A minibinder against a MerR family transcriptional regulator

The surface covered by the binder was formed by two stretches of a DNA-binding MerR family regulator from Actinomycetes. Each contributed a helix and adjoining loop residues, and together they presented leucines and tyrosines among charged side chains, small hydroxyl groups and exposed backbone.

The target sequence was: MQIKELSERTAVSARLLRYYEEQGLIRPRRESNGYRSYDESLVERVNRIRQLLDAGLTTKMIKDVLPCLAEPADGIHFENPEPGFLATLTEERDRMTERIEALTKNRDALTEYLDGLQYFRAGGTPAEDAS

The 90-residue starting binder was: GKEEVKEFFKEILKEFKEKFKDYATEEALNMLEFLMNNDDDYFEEDNEAILKIMKNNVKDPNDEEAKELIEEFKEFLEFKKEIYKELKKQ

Backbone model:
Amino acid sequence: MQIKELSERTAVSARLLRYYEEQGLIRPRRESNGYRSYDESLVERVNRIRQLLDAGLTTKMIKDVLPCLAEPADGIHFENPEPGFLATLTEERDRMTERIEALTKNRDALTEYLDGLQYFRAGGTPAEDAS
Amino acid sequence: GKEEVKEFFKEILKEFKEKFKDYATEEALNMLEFLMNNDDDYFEEDNEAILKIMKNNVKDPNDEEAKELIEEFKEFLEFKKEIYKELKKQ
């Protein structure tokens, strides 16, 4: 795809996507005619950059983590991290776990409500008395 | 006009960069340079990501002066948003 389509699909301006490219967070493929093209996988990568920014990661940390969050196409490159990098990344992993658990509870509660509603619409009676 | 407004914002960013440079990582300074040189079209949707990039790329996130500077930068983004909003009405 071209940068305009990537911009539309991610809700990130073409200007900011070029900034991400300059910082090494995304890398377009060069076509035989020399033009940039952007793989479908970059939609997910841009959305992950947004998530990691929301988590408070520095641009350097994001660059280090992105290869781990997809599949290791070119292997994971380890460098000496900034002080506190492991603690920050661990805290964010733990926050993500908590959010997943909370969302799971909410999804399960909504599922139970929808099941009850569908039963009621089919002529069922709620567990409590309706007189 | 628009060119005068863009130059005005560039001068504000230049002054801000000088105040912020001792508190910022290289990545935050790169974002400021990018904004000064690539502000041809305004995109309000960028502001959330730009603010997070700036906020996340401070040397000491507990430094009170750095926190005040980030708040000043946030106010600048809101001011720029309002100016472009008024320009669209014309």
């Amino acid at each position: 795809m071209q940068i305009k389509e990537l911009s539309e699909r991610t809700a990130v301006s073409a200007r900011l996507l070029r900034y991400y490219e300059e910082q090494g967070l995304i890398r377009p493929r060069r076509e035989s005619n020399g033009y940039r093209s952007y793989d479908e996988s970059l939609v997910e990568r841009v959305n992950r950059i947004r998530q990691l920014l929301d988590a408070g990661l520095t641009t350097k940390m994001i660059k280090d983590v992105l290869p781990c969050l997809a599949e290791p196409a070119d292997g994971i490159h380890f460098e000496n991290p900034e002080p506190g990098f492991l603690a920050t990344l661990t805290e964010e992993r733990d926050r993500m776990t908590e959010r997943i658990e909370a969302l799971t509870k909410n999804r399960d509660a909504l599922t139970e409500y929808l099941d009850g509603l569908q039963y009621f619409r089919a002529g069922g009676t709620p567990a409590e008395d309706a007189s | 006009g628009k060119e005068e407004v863009k130059e005005f914002f560039k001068e504000i960013l230049k002054e801000f960069k000088e105040k912020f440079k001792d508190y910022a990582t290289e990545e935050a300074l790169n974002m400021l340079e990018f904004l000064m040189n690539n502000d041809d079209d305004y995109f309000e949707e960028d502001n959330e990501a730009i603010l997070k990039i700036m906020k996340n790329n401070v040397k000491d996130p507990n430094d009170e002066e750095a926190k005040e500077l980030i708040e000043e930068f946030k106010e600048f983004l809101e001011f720029k948003k309002e100016i472009y909003k008024e320009l669209k009405k014309q």

On the target, one stretch supplied S13, R15, L16, Y19 and E22, and the other supplied L53, D54 and the segment from G56 to K60. The binder met them mainly with its second and third helices and the loop between them. All structures and effects described here were predicted by modelling, and none was checked by experiment. Each mutant was made from the current lead, initially the starting design, and compared with it.

The first mutant combined F34→H and F43→R. Binder F34, in the second helix, had rested against target R15, Y19 and E22, while F43, in the loop, had touched target S13. Computed binding went down, and the mutant could not be placed on the target with confidence. Histidine offers less nonpolar surface than phenylalanine, and the arginine may have been repelled by target R15, but the two effects could not be separated.

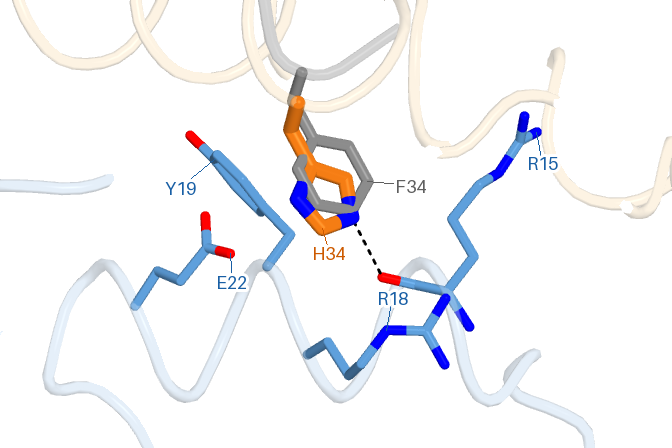
F34→H beside target R15, R18, Y19 and E22, with the old side chain gray, the new one orange and the target's residues blue. Throughout, dashed lines are the polar contacts of just the one model drawn; the description keeps to bonds found in a majority of the models.

D46→G altered a residue in the binder's third helix that formed a hydrogen bond to target S13, made a salt bridge with R15 and lay against L16. Predicted affinity was far lower. No reliable binding mode emerged. Glycine can make none of those side-chain interactions and also tends to destabilize helices, so both interface and fold may have suffered.

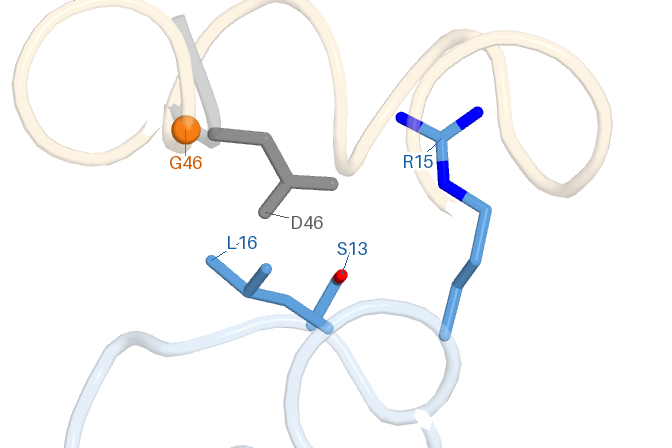
D46→G laid onto the earlier design's pose, with target S13, R15 and L16.

M31→F and E45→N were made together. Binder M31, in the second helix, had touched target Y19, and E45, in the third, had no consistent partner. This mutant was a better predicted binder and became the current lead, with both changes retained. F31 reached target L16 as well as Y19, whereas N45 only grazed A11. Binder E27 also gained hydrogen bonds to the side chain of target T59 and the backbone of T59 and K60, while binder N57 lost its bonds to T59. An aromatic ring covering more of the nonpolar patch was a plausible explanation, although neither change was tested alone.

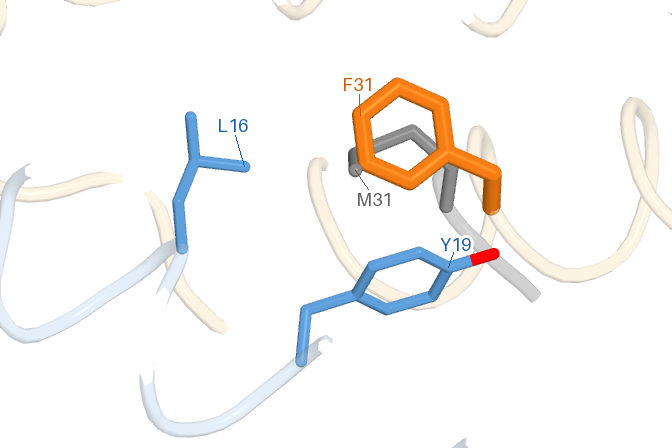
M31→F with target L16 and Y19.

The next pair, N56→I and N57→T, lay in the third helix. Binder N56 had hydrogen-bonded to the backbone of target L53 and L57 and nestled against G56, L57 and T58; N57 had touched T58. Computed binding fell steeply, leaving the arrangement of the complex uncertain. Isoleucine has no amide with which to satisfy exposed backbone groups, and both replacements are branched near the main chain, which helices accommodate less readily. Either change could have contributed.

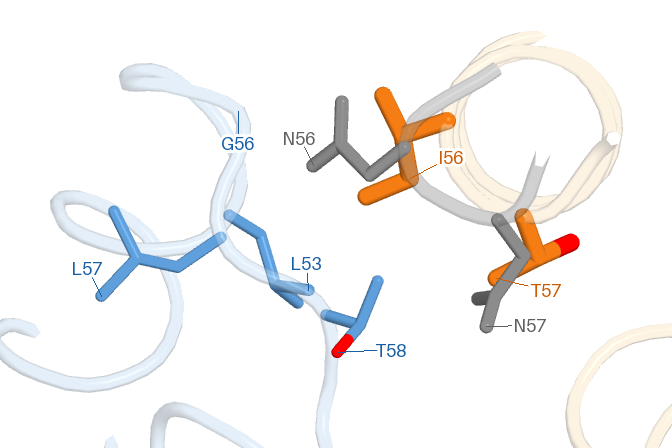
N56→I and N57→T with target L53, G56, L57 and T58.

E27→I was paired with D39→E. From the second helix, binder E27 had made its hydrogen bonds to target T59 and K60, and loop residue D39 had formed a salt bridge with target R15. The result was a much poorer predicted binder, for which no dependable complex was obtained. Loss of the carboxylate at position 27 seemed the larger chemical disruption, since the change at 39 preserved the charge, but the longer glutamate might also have fitted badly.

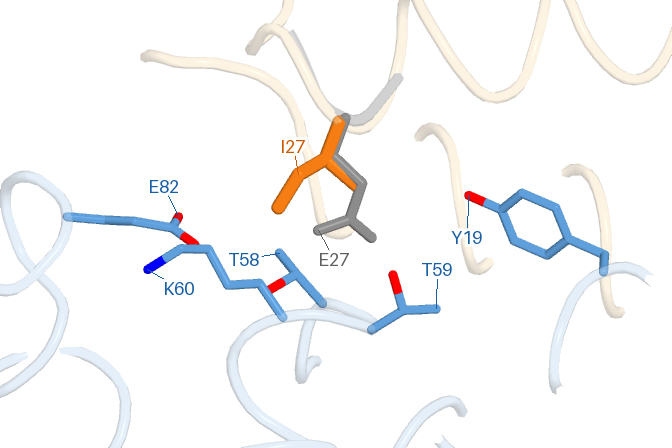
E27→I laid onto the earlier design's pose, with target Y19, T58, T59 and K60.

E64→P replaced a residue of the binder's fourth helix that had no lasting contact with the target. Predicted affinity was essentially unchanged, and the current lead was kept. The proline likewise made no regular contact. Although proline often disrupts helices, it appeared to be tolerated at this position away from the interface.

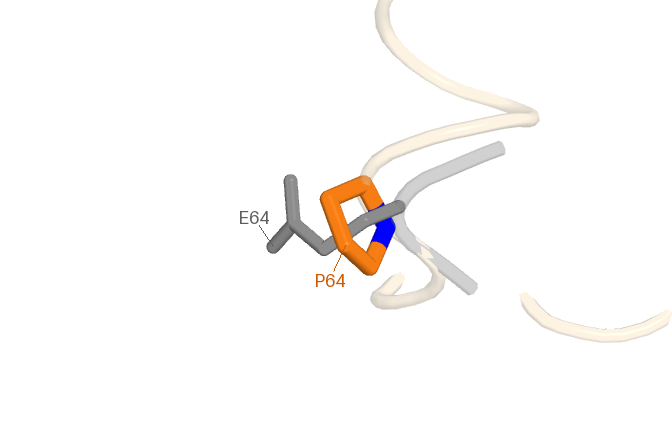
E64→P, with no target residue close enough to be drawn.

F34→Q changed only the ring that lay against target R15, Y19 and E22. Computed binding went down. The glutamine still touched Y19 and formed a hydrogen bond to E22, but it no longer reached R15, and binder E27 lost its bond to the backbone of target K60. The new hydrogen bond apparently did not repay the loss of a broad nonpolar face, a reading also consistent with the earlier histidine mutant.

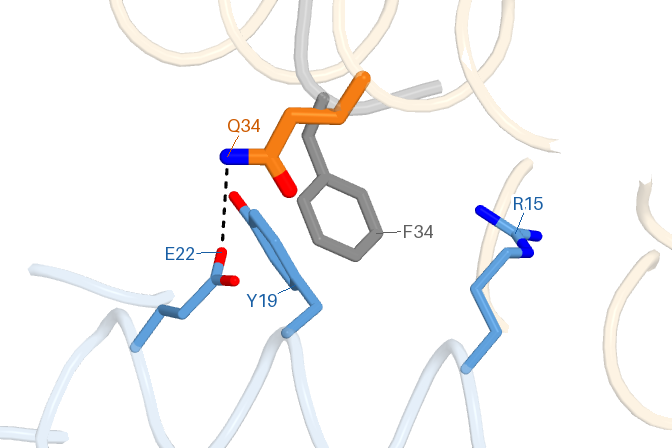
F34→Q with target R15, Y19 and E22.

In E27→S, the change fell solely on the binder glutamate that bonded to target T59 and the backbone of K60. This mutant was a poorer predicted binder. Serine merely brushed target Y19 and made none of the former hydrogen bonds. Polarity alone thus seemed insufficient: the position probably needed a hydrogen-bond acceptor with enough reach, which neither serine nor isoleucine provided.

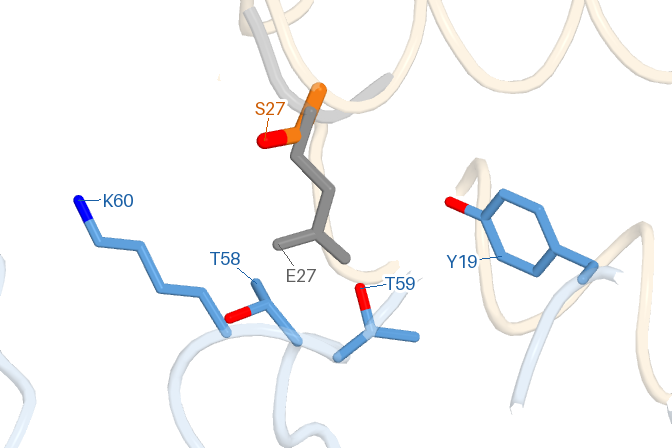
E27→S with target Y19, T58, T59 and K60.

I53→V removed one carbon from a side chain in the binder's third helix that sat against target Y19 and L53. Predicted affinity was lower. Valine kept the contact with L53 but lost that with Y19, suggesting that the full length of isoleucine was needed to span the two stretches of the target.

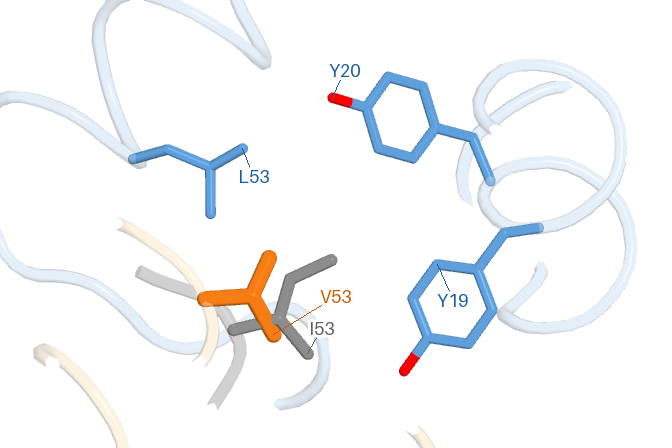
I53→V with target Y19, Y20 and L53.

F43→D and I53→E introduced two acids. In the current lead, binder F43 leaned on target R15, and I53 bridged target Y19 and L53. Computed binding dropped sharply. The model offered no trustworthy placement for this mutant. Burying a carboxylate among nonpolar groups at position 53 would be costly, since it must shed water without finding a countercharge, although removal of the ring at 43 may have added to the loss.

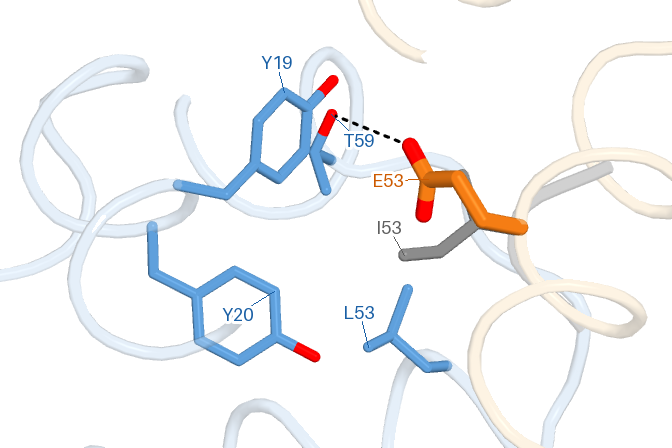
I53→E with target Y19, Y20, L53 and T59.

Another double mutant carried D39→W and K52→R. Binder D39 had been paired with the positive charge of target R15, while K52, in the third helix, made only marginal contact with target L53 and D54. It was a far poorer predicted binder, with no well-defined position on the target. Tryptophan removed a salt bridge and may have crowded the loop, but a contribution from the larger head group of arginine could not be excluded.

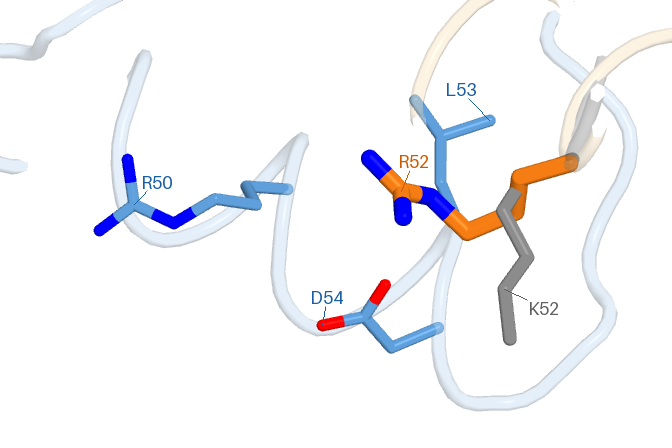
K52→R laid onto the earlier design's pose, with target R50, L53 and D54.

I53→Y put an aromatic ring in place of the binder isoleucine that touched target Y19 and L53. Predicted affinity was much lower, and the binding mode was unresolved. The rigid ring and its hydroxyl were probably too large for the space. Taken with the valine and glutamate mutants, this suggested a site selective for both size and nonpolar character.

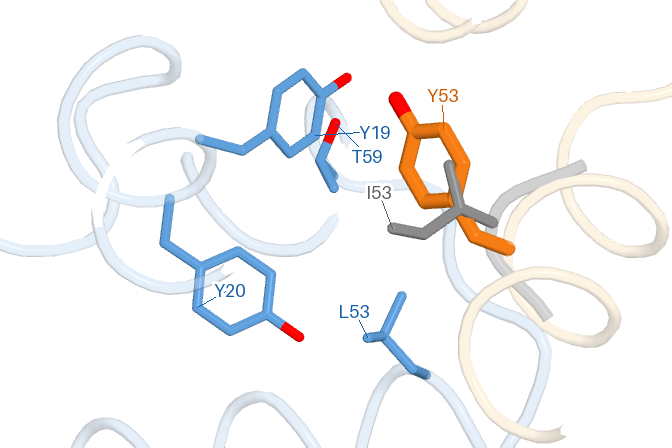
I53→Y laid onto the earlier design's pose, with target Y19, Y20, L53 and T59.

F31→V exchanged the binder ring covering target L16 and Y19 for a small branched group. Computed binding went down by a wide margin. No convincing complex was found. Valine is hydrophobic but shorter than either phenylalanine or the original methionine, so it probably could not reach across the patch, and it is also less suited to a helix.

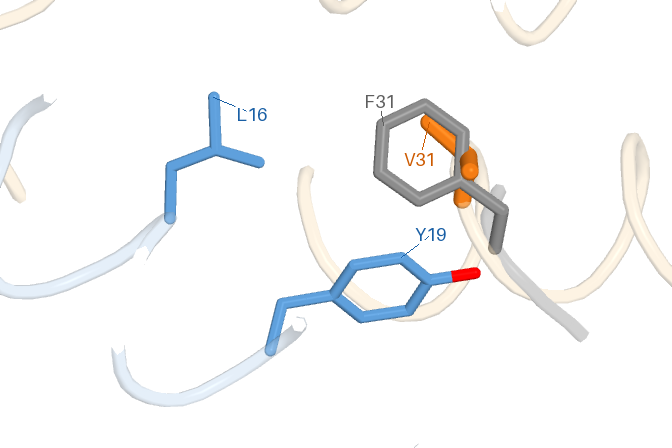
F31→V with target L16 and Y19.

A49→I altered a position in the binder's third helix where the alanine had only skimmed target L16 and Y20. Predicted affinity was far higher, and this mutant became the current lead. Isoleucine settled against target V12, L16 and R50. It most likely filled a space that the methyl group had left open, burying nonpolar surface on both stretches of the target.

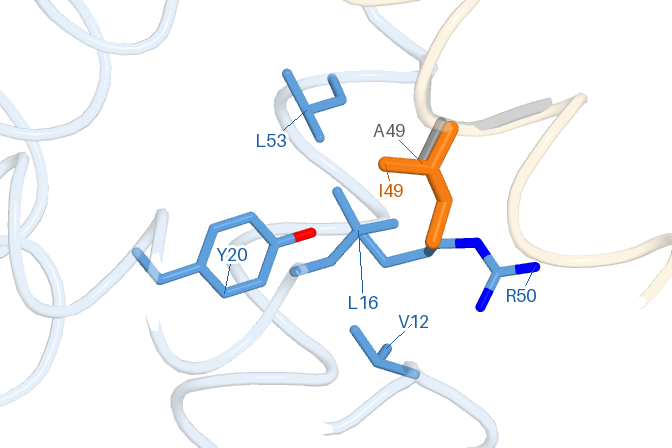
A49→I with target V12, L16, Y20, R50 and L53.

L13→Y and D39→V followed. Binder L13, in the first helix, had no stable contact with the target, and D39 by now approached target R15 only loosely. The combination was a poorer predicted binder. Neither new side chain engaged the target consistently. Binder D46 gained packing against target S13 and a hydrogen bond to its backbone but lost the salt bridge with R15, while binder K80 no longer lay near the like charge of R15. Weaker charge pairing around R15 may have outweighed those gains, though the tyrosine could also have disturbed the binder's fold.

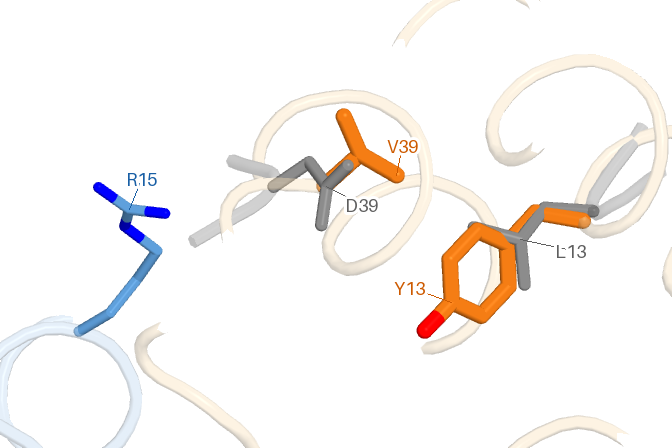
D39→V and L13→Y, with target R15.

D40→R reversed the charge of a binder loop residue that lay against target R15. Computed binding went down greatly, and the mutant had no reliably modelled position on the target. Repulsion was the likely cause, since a positive side chain had replaced an acid beside R15, with target R18 also nearby.

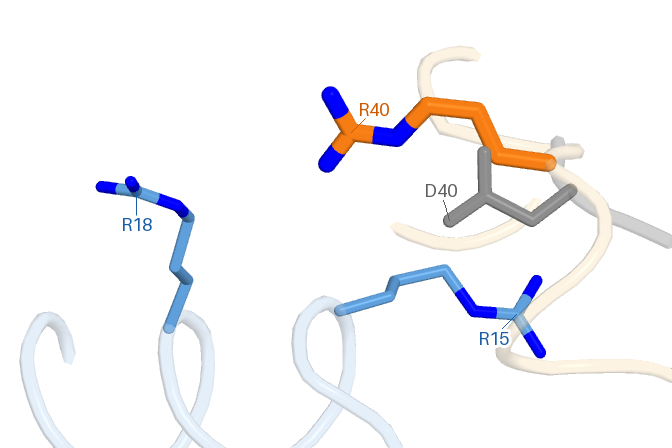
D40→R laid onto the earlier design's pose, with target R15 and R18.

The best design overall carried M31→F, E45→N and A49→I. It was a far better predicted binder than the starting design, and its interface was modelled with confidence.

Its sequence was: GKEEVKEFFKEILKEFKEKFKDYATEEALNFLEFLMNNDDDYFENDNEIILKIMKNNVKDPNDEEAKELIEEFKEFLEFKKEIYKELKKQ

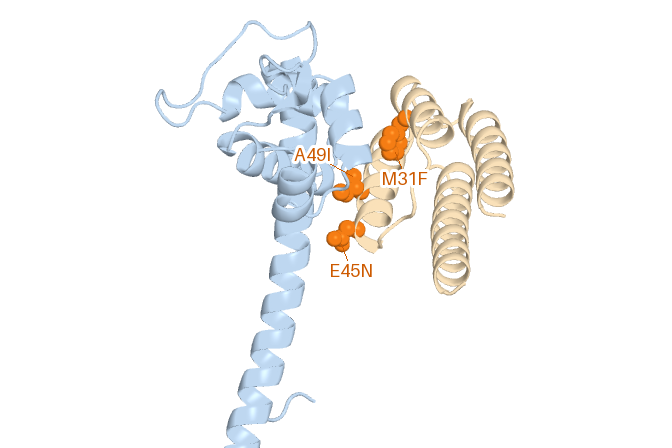
The whole final complex, with the target pale blue, the binder pale orange and the side chains that differ from the start shown as orange spheres.

The predictions favored a closely fitted nonpolar center on the binder: phenylalanine at 31 over target L16 and Y19, phenylalanine at 34 against R15, Y19 and E22, isoleucine at 49 against V12, L16 and R50, and isoleucine at 53 between Y19 and L53. Small side chains at 31 and 49, polar ones at 34, and smaller, aromatic or charged replacements at 53 were disfavored.

Around that center, the models favored polar groups matched to their partners. Binder D46 engaged target S13 and R15, while D40 lay beside R15 and the backbone of N38 hydrogen-bonded to it. At the other edge, binder E27 reached target T59 and the backbone of K60. Binder N56 bonded to the backbone of target L53 and L57, and K52 paired with D54, although these two were only changed alongside other residues. The features to avoid, according to the predictions, were added positive charge near target R15 and side chains too short or too nonpolar to maintain these peripheral hydrogen bonds.